The target was polyphosphate kinase from Rhodobacterales, possibly a single domain of it: MIRRALPLLALLGTALSAGGLGAHPHVFVDTGLTLHLDDEARIEAVDVTWAYDEFYSLLVLQDMGLDPDADGVLTPDELRQVEGWDMKWVEGYEGDLYLEGPQDGAVALGPPVPLETRVVEGRLISVHRRPVEPAADAATAVLQAYDPEFYTAYDLTLGVRIAGDAANPLCTVNIDKPDENEAYREARDVMKDFPEDAVGVPLLGHVFAETVTLTCQPAG

The starting design was a 66-residue minibinder: GIKAYEQSRLAYLTKIESLILSLLRRVSDRRARARLIRLLRRFRAGMRETRERIAAIDRGEDWWFQ

The site had three main parts. The target's H24 and H26 met Y5, S8, R9 and Y12 on the binder's first helix. A target helix bearing E54, F55, L58 and L59, with the acidic loop from D67 to G72, met the binder's first two helices and the turn between them. The target's Y184, R188 and M191 lay against residues near the binder's two ends.

All structures and binding outcomes here came from computational prediction, and none was measured. Each round compared a variant with the parent sequence, meaning the best design up to that point.

## Round 1: Y5->W

With Y5->W, the predicted interface was about as good as that of the parent sequence. On the first helix, tyrosine had hydrogen-bonded to the backbone of target H24 and F150 and rested against H26. Tryptophan instead met target M191, V201 and P202 in a shifted pose, and binder R53 gained a hydrogen bond to target H24. Gains may have balanced losses, and the replacement was not kept.

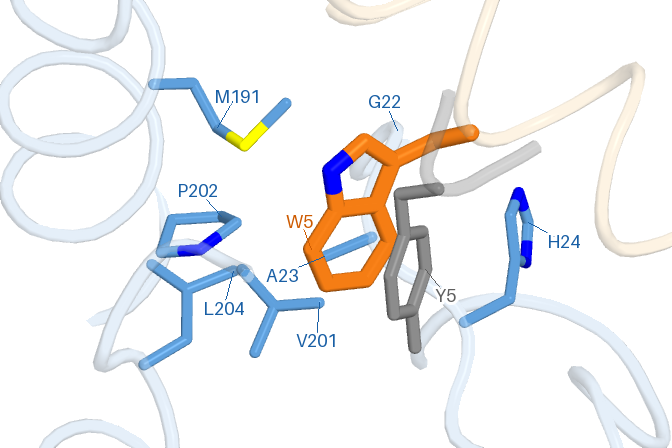
Y5->W near target H24, M191, V201 and P202, with the old side chain gray, the new one orange and target residues blue. Throughout, dashed lines are the polar contacts of just the one model drawn; only those that persist from model to model count as bonds in the text.

## Round 2: I2->A and Q66->F

Together, I2->A and Q66->F were likely neutral for binding. Alanine only grazed target M191, where isoleucine had packed, and the new terminal phenylalanine just brushed target H24. The binder moved, gaining a hydrogen bond from its R53 while losing some packing along its first helix. Neither replacement was retained.

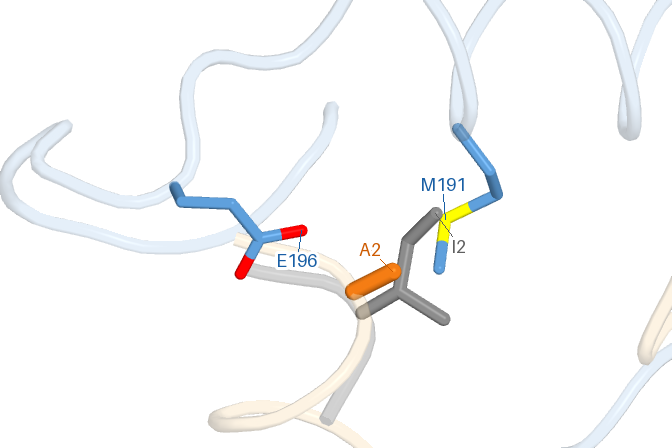
I2->A beside target M191 and E196.

## Round 3: G1->S

The G1->S binder was predicted to be on par with the parent sequence. Glycine had made backbone hydrogen bonds with target E196 and A198, whereas serine, in an altered pose, only skimmed F194, E196 and G200. Those terminal bonds therefore seemed to contribute little. G1 stayed.

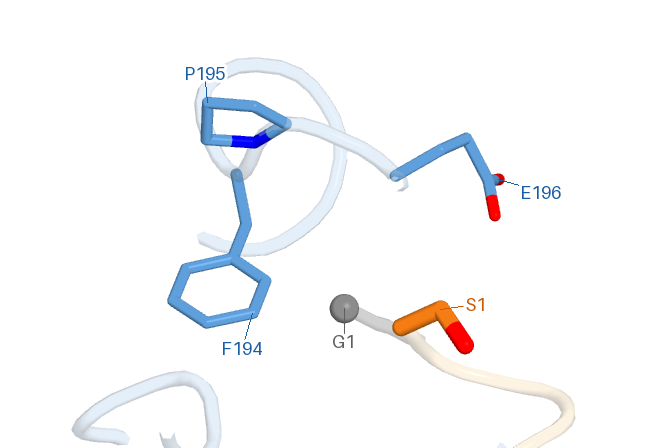
G1->S with target F194, P195 and E196.

## Round 4: Y12->H

Predicted binding weakened with Y12->H. Tyrosine, midway along the first helix, had lain against target H26, and the variant could not be placed reliably. The smaller, more polar histidine ring may have covered H26 less well, so the parent sequence stood.

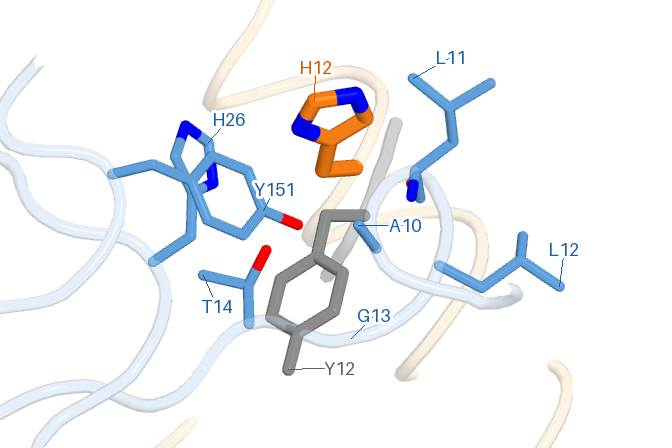
Y12->H among target L12, H26 and Y151.

## Round 5: K15->W

In the presence of K15->W, modelled binding appeared diminished. This first-helix lysine had made no consistent contact with the target, and the variant's pose was uncertain, so the contacts did not explain the loss. K15 was retained.

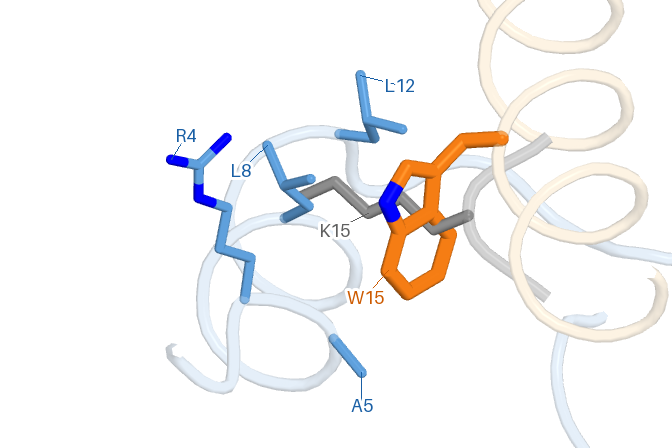
K15->W with target R4, A5, L8 and L12.

## Round 6: W64->F

Relative to the parent sequence, W64->F made the predicted interaction neither stronger nor weaker. On the third helix, tryptophan had touched target Y184 and M191; after the binder shifted, phenylalanine touched L21 and A187. New contacts from binder Y5, Y12 and R53 may have compensated for the smaller ring. The replacement was not carried forward.

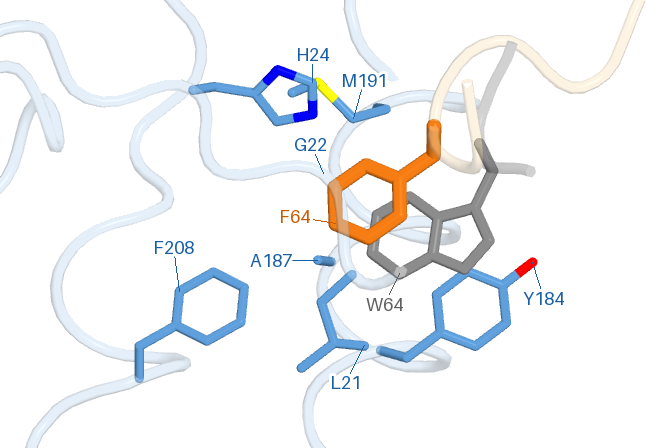
W64->F amid target L21, Y184, A187 and M191.

## Round 7: R35->F

The computed interface for R35->F was far worse than that of the parent sequence. From the second helix, arginine had formed a salt bridge with target E54 and a hydrogen bond to the backbone of A70. Phenylalanine could supply neither, and no dependable pose emerged. This acidic region probably favored a positively charged hydrogen-bond donor, and R35 stayed.

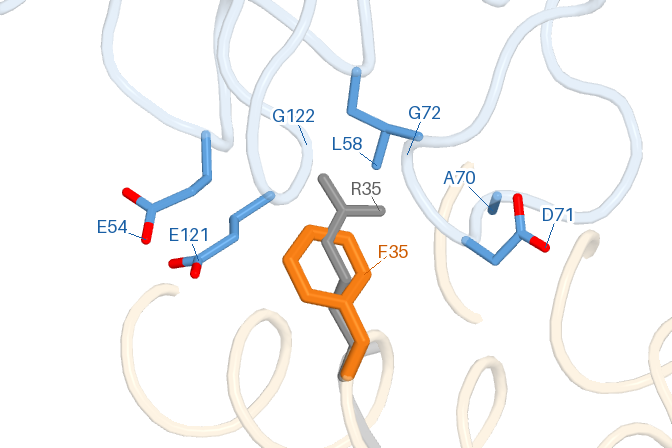
R35->F near target E54, A70 and D71.

## Round 8: A32->M

A32->M was predicted to be highly detrimental to binding and was dropped. Alanine, early in the second helix, had sat against target D71. The methionine variant had no reliable placement, but one plausible reading was that a long side chain crowded the target loop.

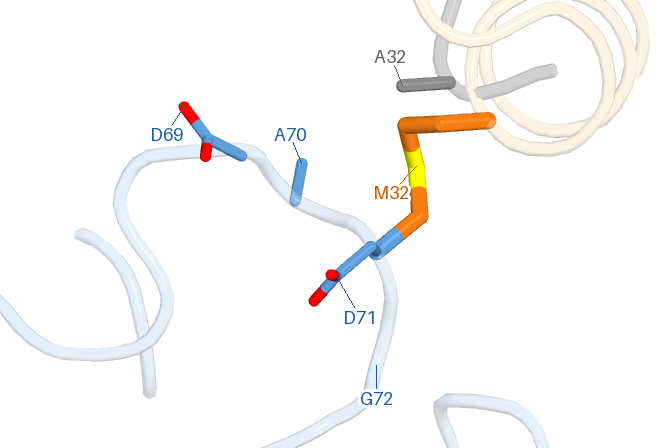
A32->M beside the target loop from D69 to G72.

## Round 9: A32->G

The A32->G binder was predicted to be far tighter, and it became the parent sequence. Where alanine had pressed on target D71, glycine only lightly touched D69, A70 and D71. Removing the methyl group may have let the helix settle more comfortably against this loop.

The other changes did not obviously help. Binder D29 came against target D69 and near D71, both of like charge, while binder L23 lost its contact with target A70 and binder R26 its hydrogen bond to target P68. Relief of crowding thus remained an inference.

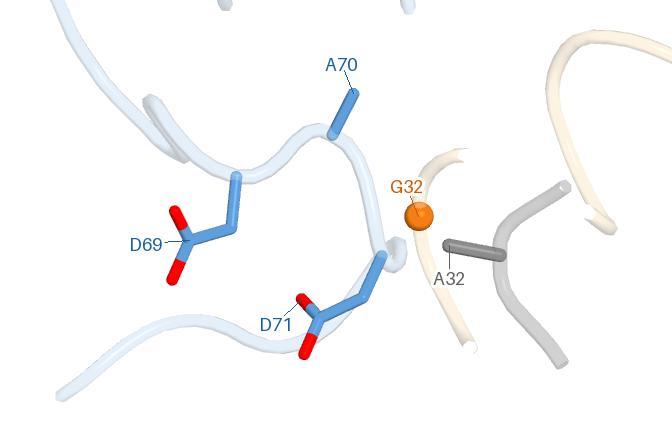
A32->G with target D69, A70 and D71.

## Round 10: V27->S and L39->Y

Predicted binding was greatly weakened by V27->S with L39->Y, and the pair was discarded. V27, in the binder's turn, had contacted target D69, and L39, on its second helix, had rested on target E54 and F55. The variant's pose was unresolved. Lost packing in the turn or excess bulk on the helix could have been responsible, but this round could not separate them.

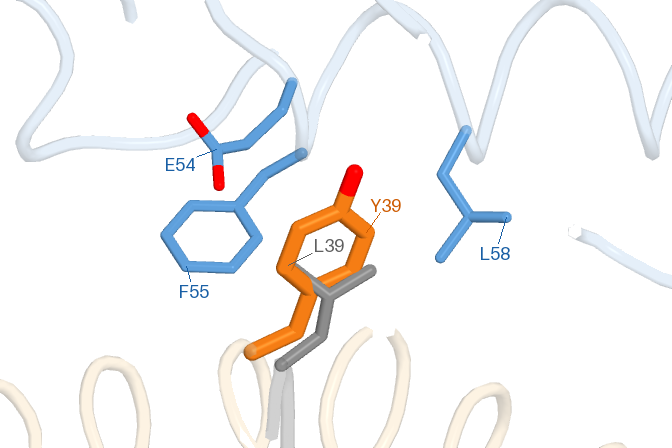
L39->Y near target E54, F55 and L58.

## Round 11: I2->V

With I2->V, modelled binding appeared unaffected. Valine, one carbon smaller, preserved the contact that isoleucine had made with target M191. As in round 2, the start of the first helix seemed tolerant of a smaller side chain. The parent sequence kept I2.

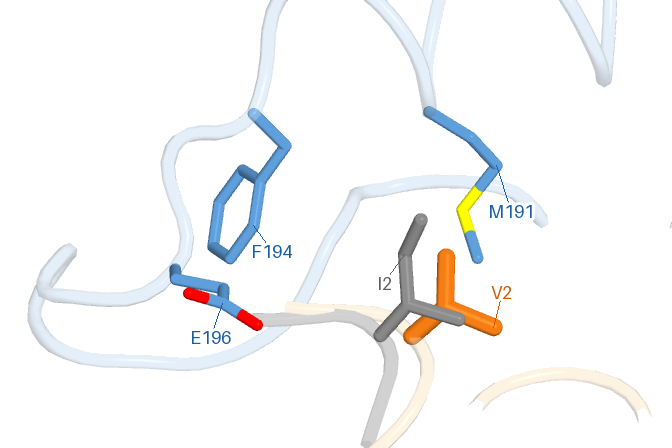
I2->V beside target M191, F194 and E196.

## Round 12: L39->V

L39->V made the predicted interaction much weaker, so leucine stayed. Its packing against target E54 and F55 gave way to an uncertain pose. Valine has a shorter reach and is less favorable in helices, and either property could have mattered. Since the tyrosine-containing variant had also fared badly, the position may have required leucine's particular shape.

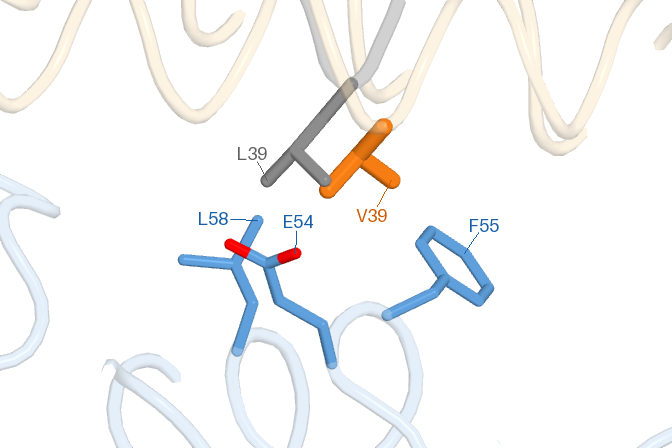
L39->V with target E54, F55 and L58.

## Round 13: G32->I

For G32->I, the predicted interface was far poorer than that of the parent sequence. Glycine had just skimmed target D69, A70 and D71, and the isoleucine variant could not be positioned with confidence. Glycine, which was retained, had now outranked alanine, while both larger residues did badly, a pattern consistent with very little room beside the loop.

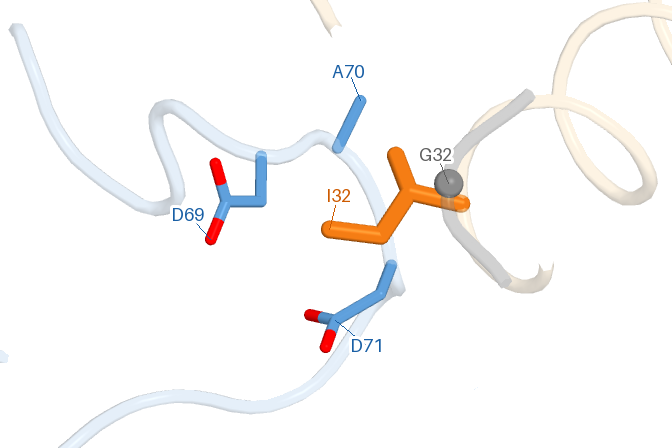
G32->I laid onto the earlier design's pose, beside target D69, A70 and D71.

## Round 14: R42->A and I57->P

R42->A with I57->P was likely beneficial for binding, and both entered the parent sequence. On the second helix, arginine had formed a salt bridge with target E54 and leaned on F55; alanine only brushed F55. In a binder loop, isoleucine had grazed target E196, whereas proline had no lasting contact.

The pose shifted, but these lost contacts did not explain the gain. Less bulk near target F55 or a stiffer binder loop might have helped, and neither replacement could be credited alone.

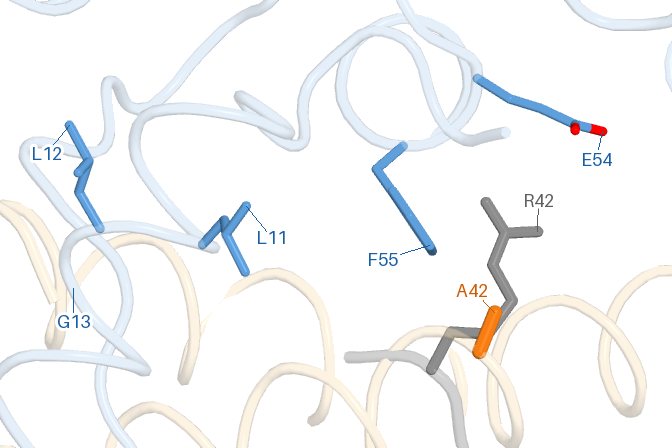
R42->A near target E54 and F55.

## Round 15: E6->F

The E6->F binder was expected to bind about as tightly as the parent sequence. Glutamate on the first helix had lacked a steady partner, while phenylalanine reached target L21, G22 and M191. The pose moved, however, and binder W64 lost its own contact with target M191. One hydrophobic contact may simply have displaced another, and E6 remained.

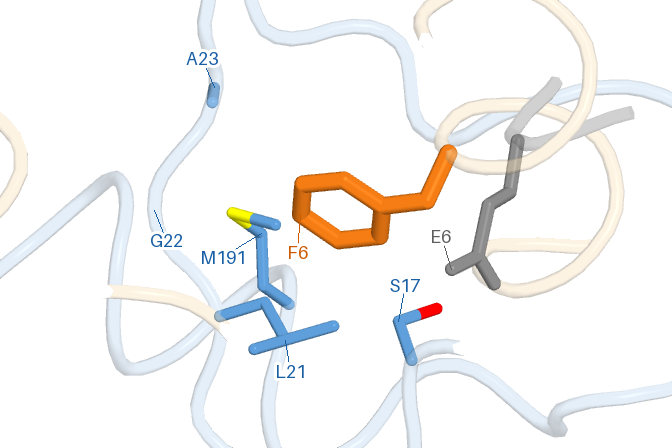
E6->F among target L21, G22 and M191.

## Round 16: F43->V

Predicted binding improved with F43->V, which was carried forward. Both side chains reached from the second helix to target F55, so the contacts alone did not account for the difference. Valine may have fitted more easily against that ring while keeping the contact hydrophobic.

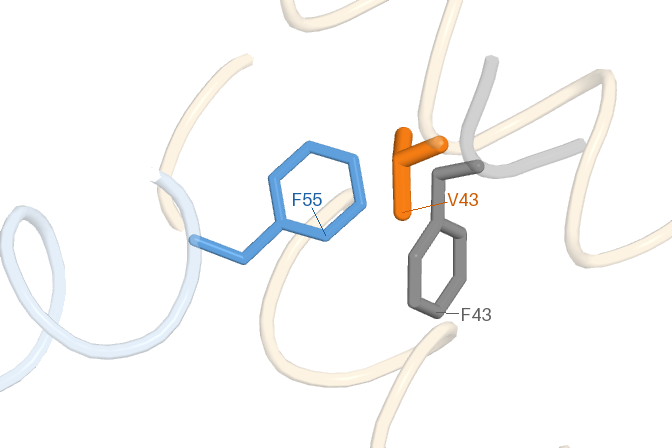
F43->V beside target F55.

## Round 17: W63->V

In the presence of W63->V, computed binding appeared unchanged. Tryptophan on the third helix had rested on target A23, and valine made no persistent contact. The large ring apparently added little there, and the parent sequence was left as it was.

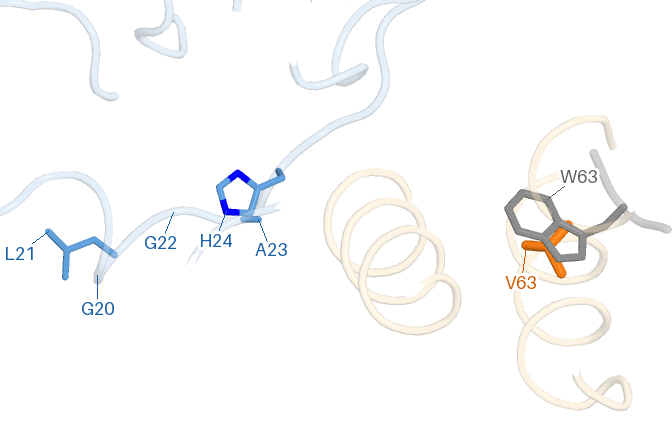
W63->V with the target segment from G20 to H24.

## The final design and what the target favored

The best design carried A32->G, R42->A, F43->V and I57->P, and its predicted binding ranked far above that of the start: GIKAYEQSRLAYLTKIESLILSLLRRVSDRRGRARLIRLLRAVRAGMRETRERIAAPDRGEDWWFQ

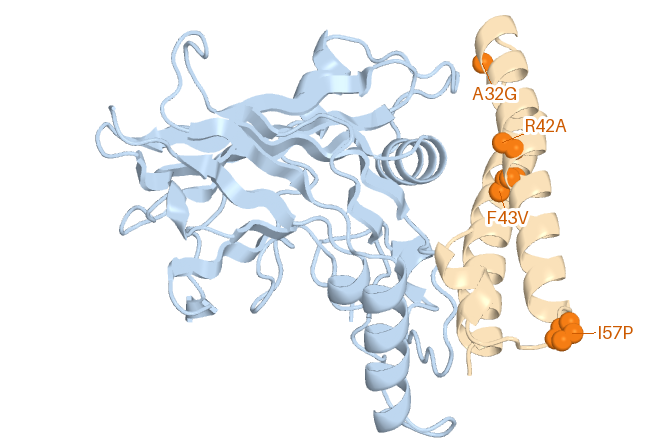
The final complex, with the target pale blue, the binder pale orange and the side chains that differ from the start as orange spheres.

In the confidently modelled final interface, binder Y5, S8, R9 and Y12 gathered around target H24 and H26 through packing and hydrogen bonds. The predictions favored tyrosine over histidine at position 12 and, for unclear reasons, lysine over tryptophan at 15. Binder L13, I16, L19, I20 and L23 supplied an aliphatic face for target F55, L58 and L59, although no round tested them.

The clearest preferences lay on the binder's second helix. The predictions favored glycine at 32 beside the acidic loop, arginine at 35 to engage target E54 and the backbone of A70, and leucine at 39 against target E54 and F55. They also favored compact hydrophobic neighbors for F55: valine at 43, and alanine at 42, tested only alongside proline at 57. The replacements tried near either end of the binder made little difference. The changes to avoid, on these predictions, were adding bulk at 32, exchanging the charge at 35 for a nonpolar ring, and shortening the leucine at 39.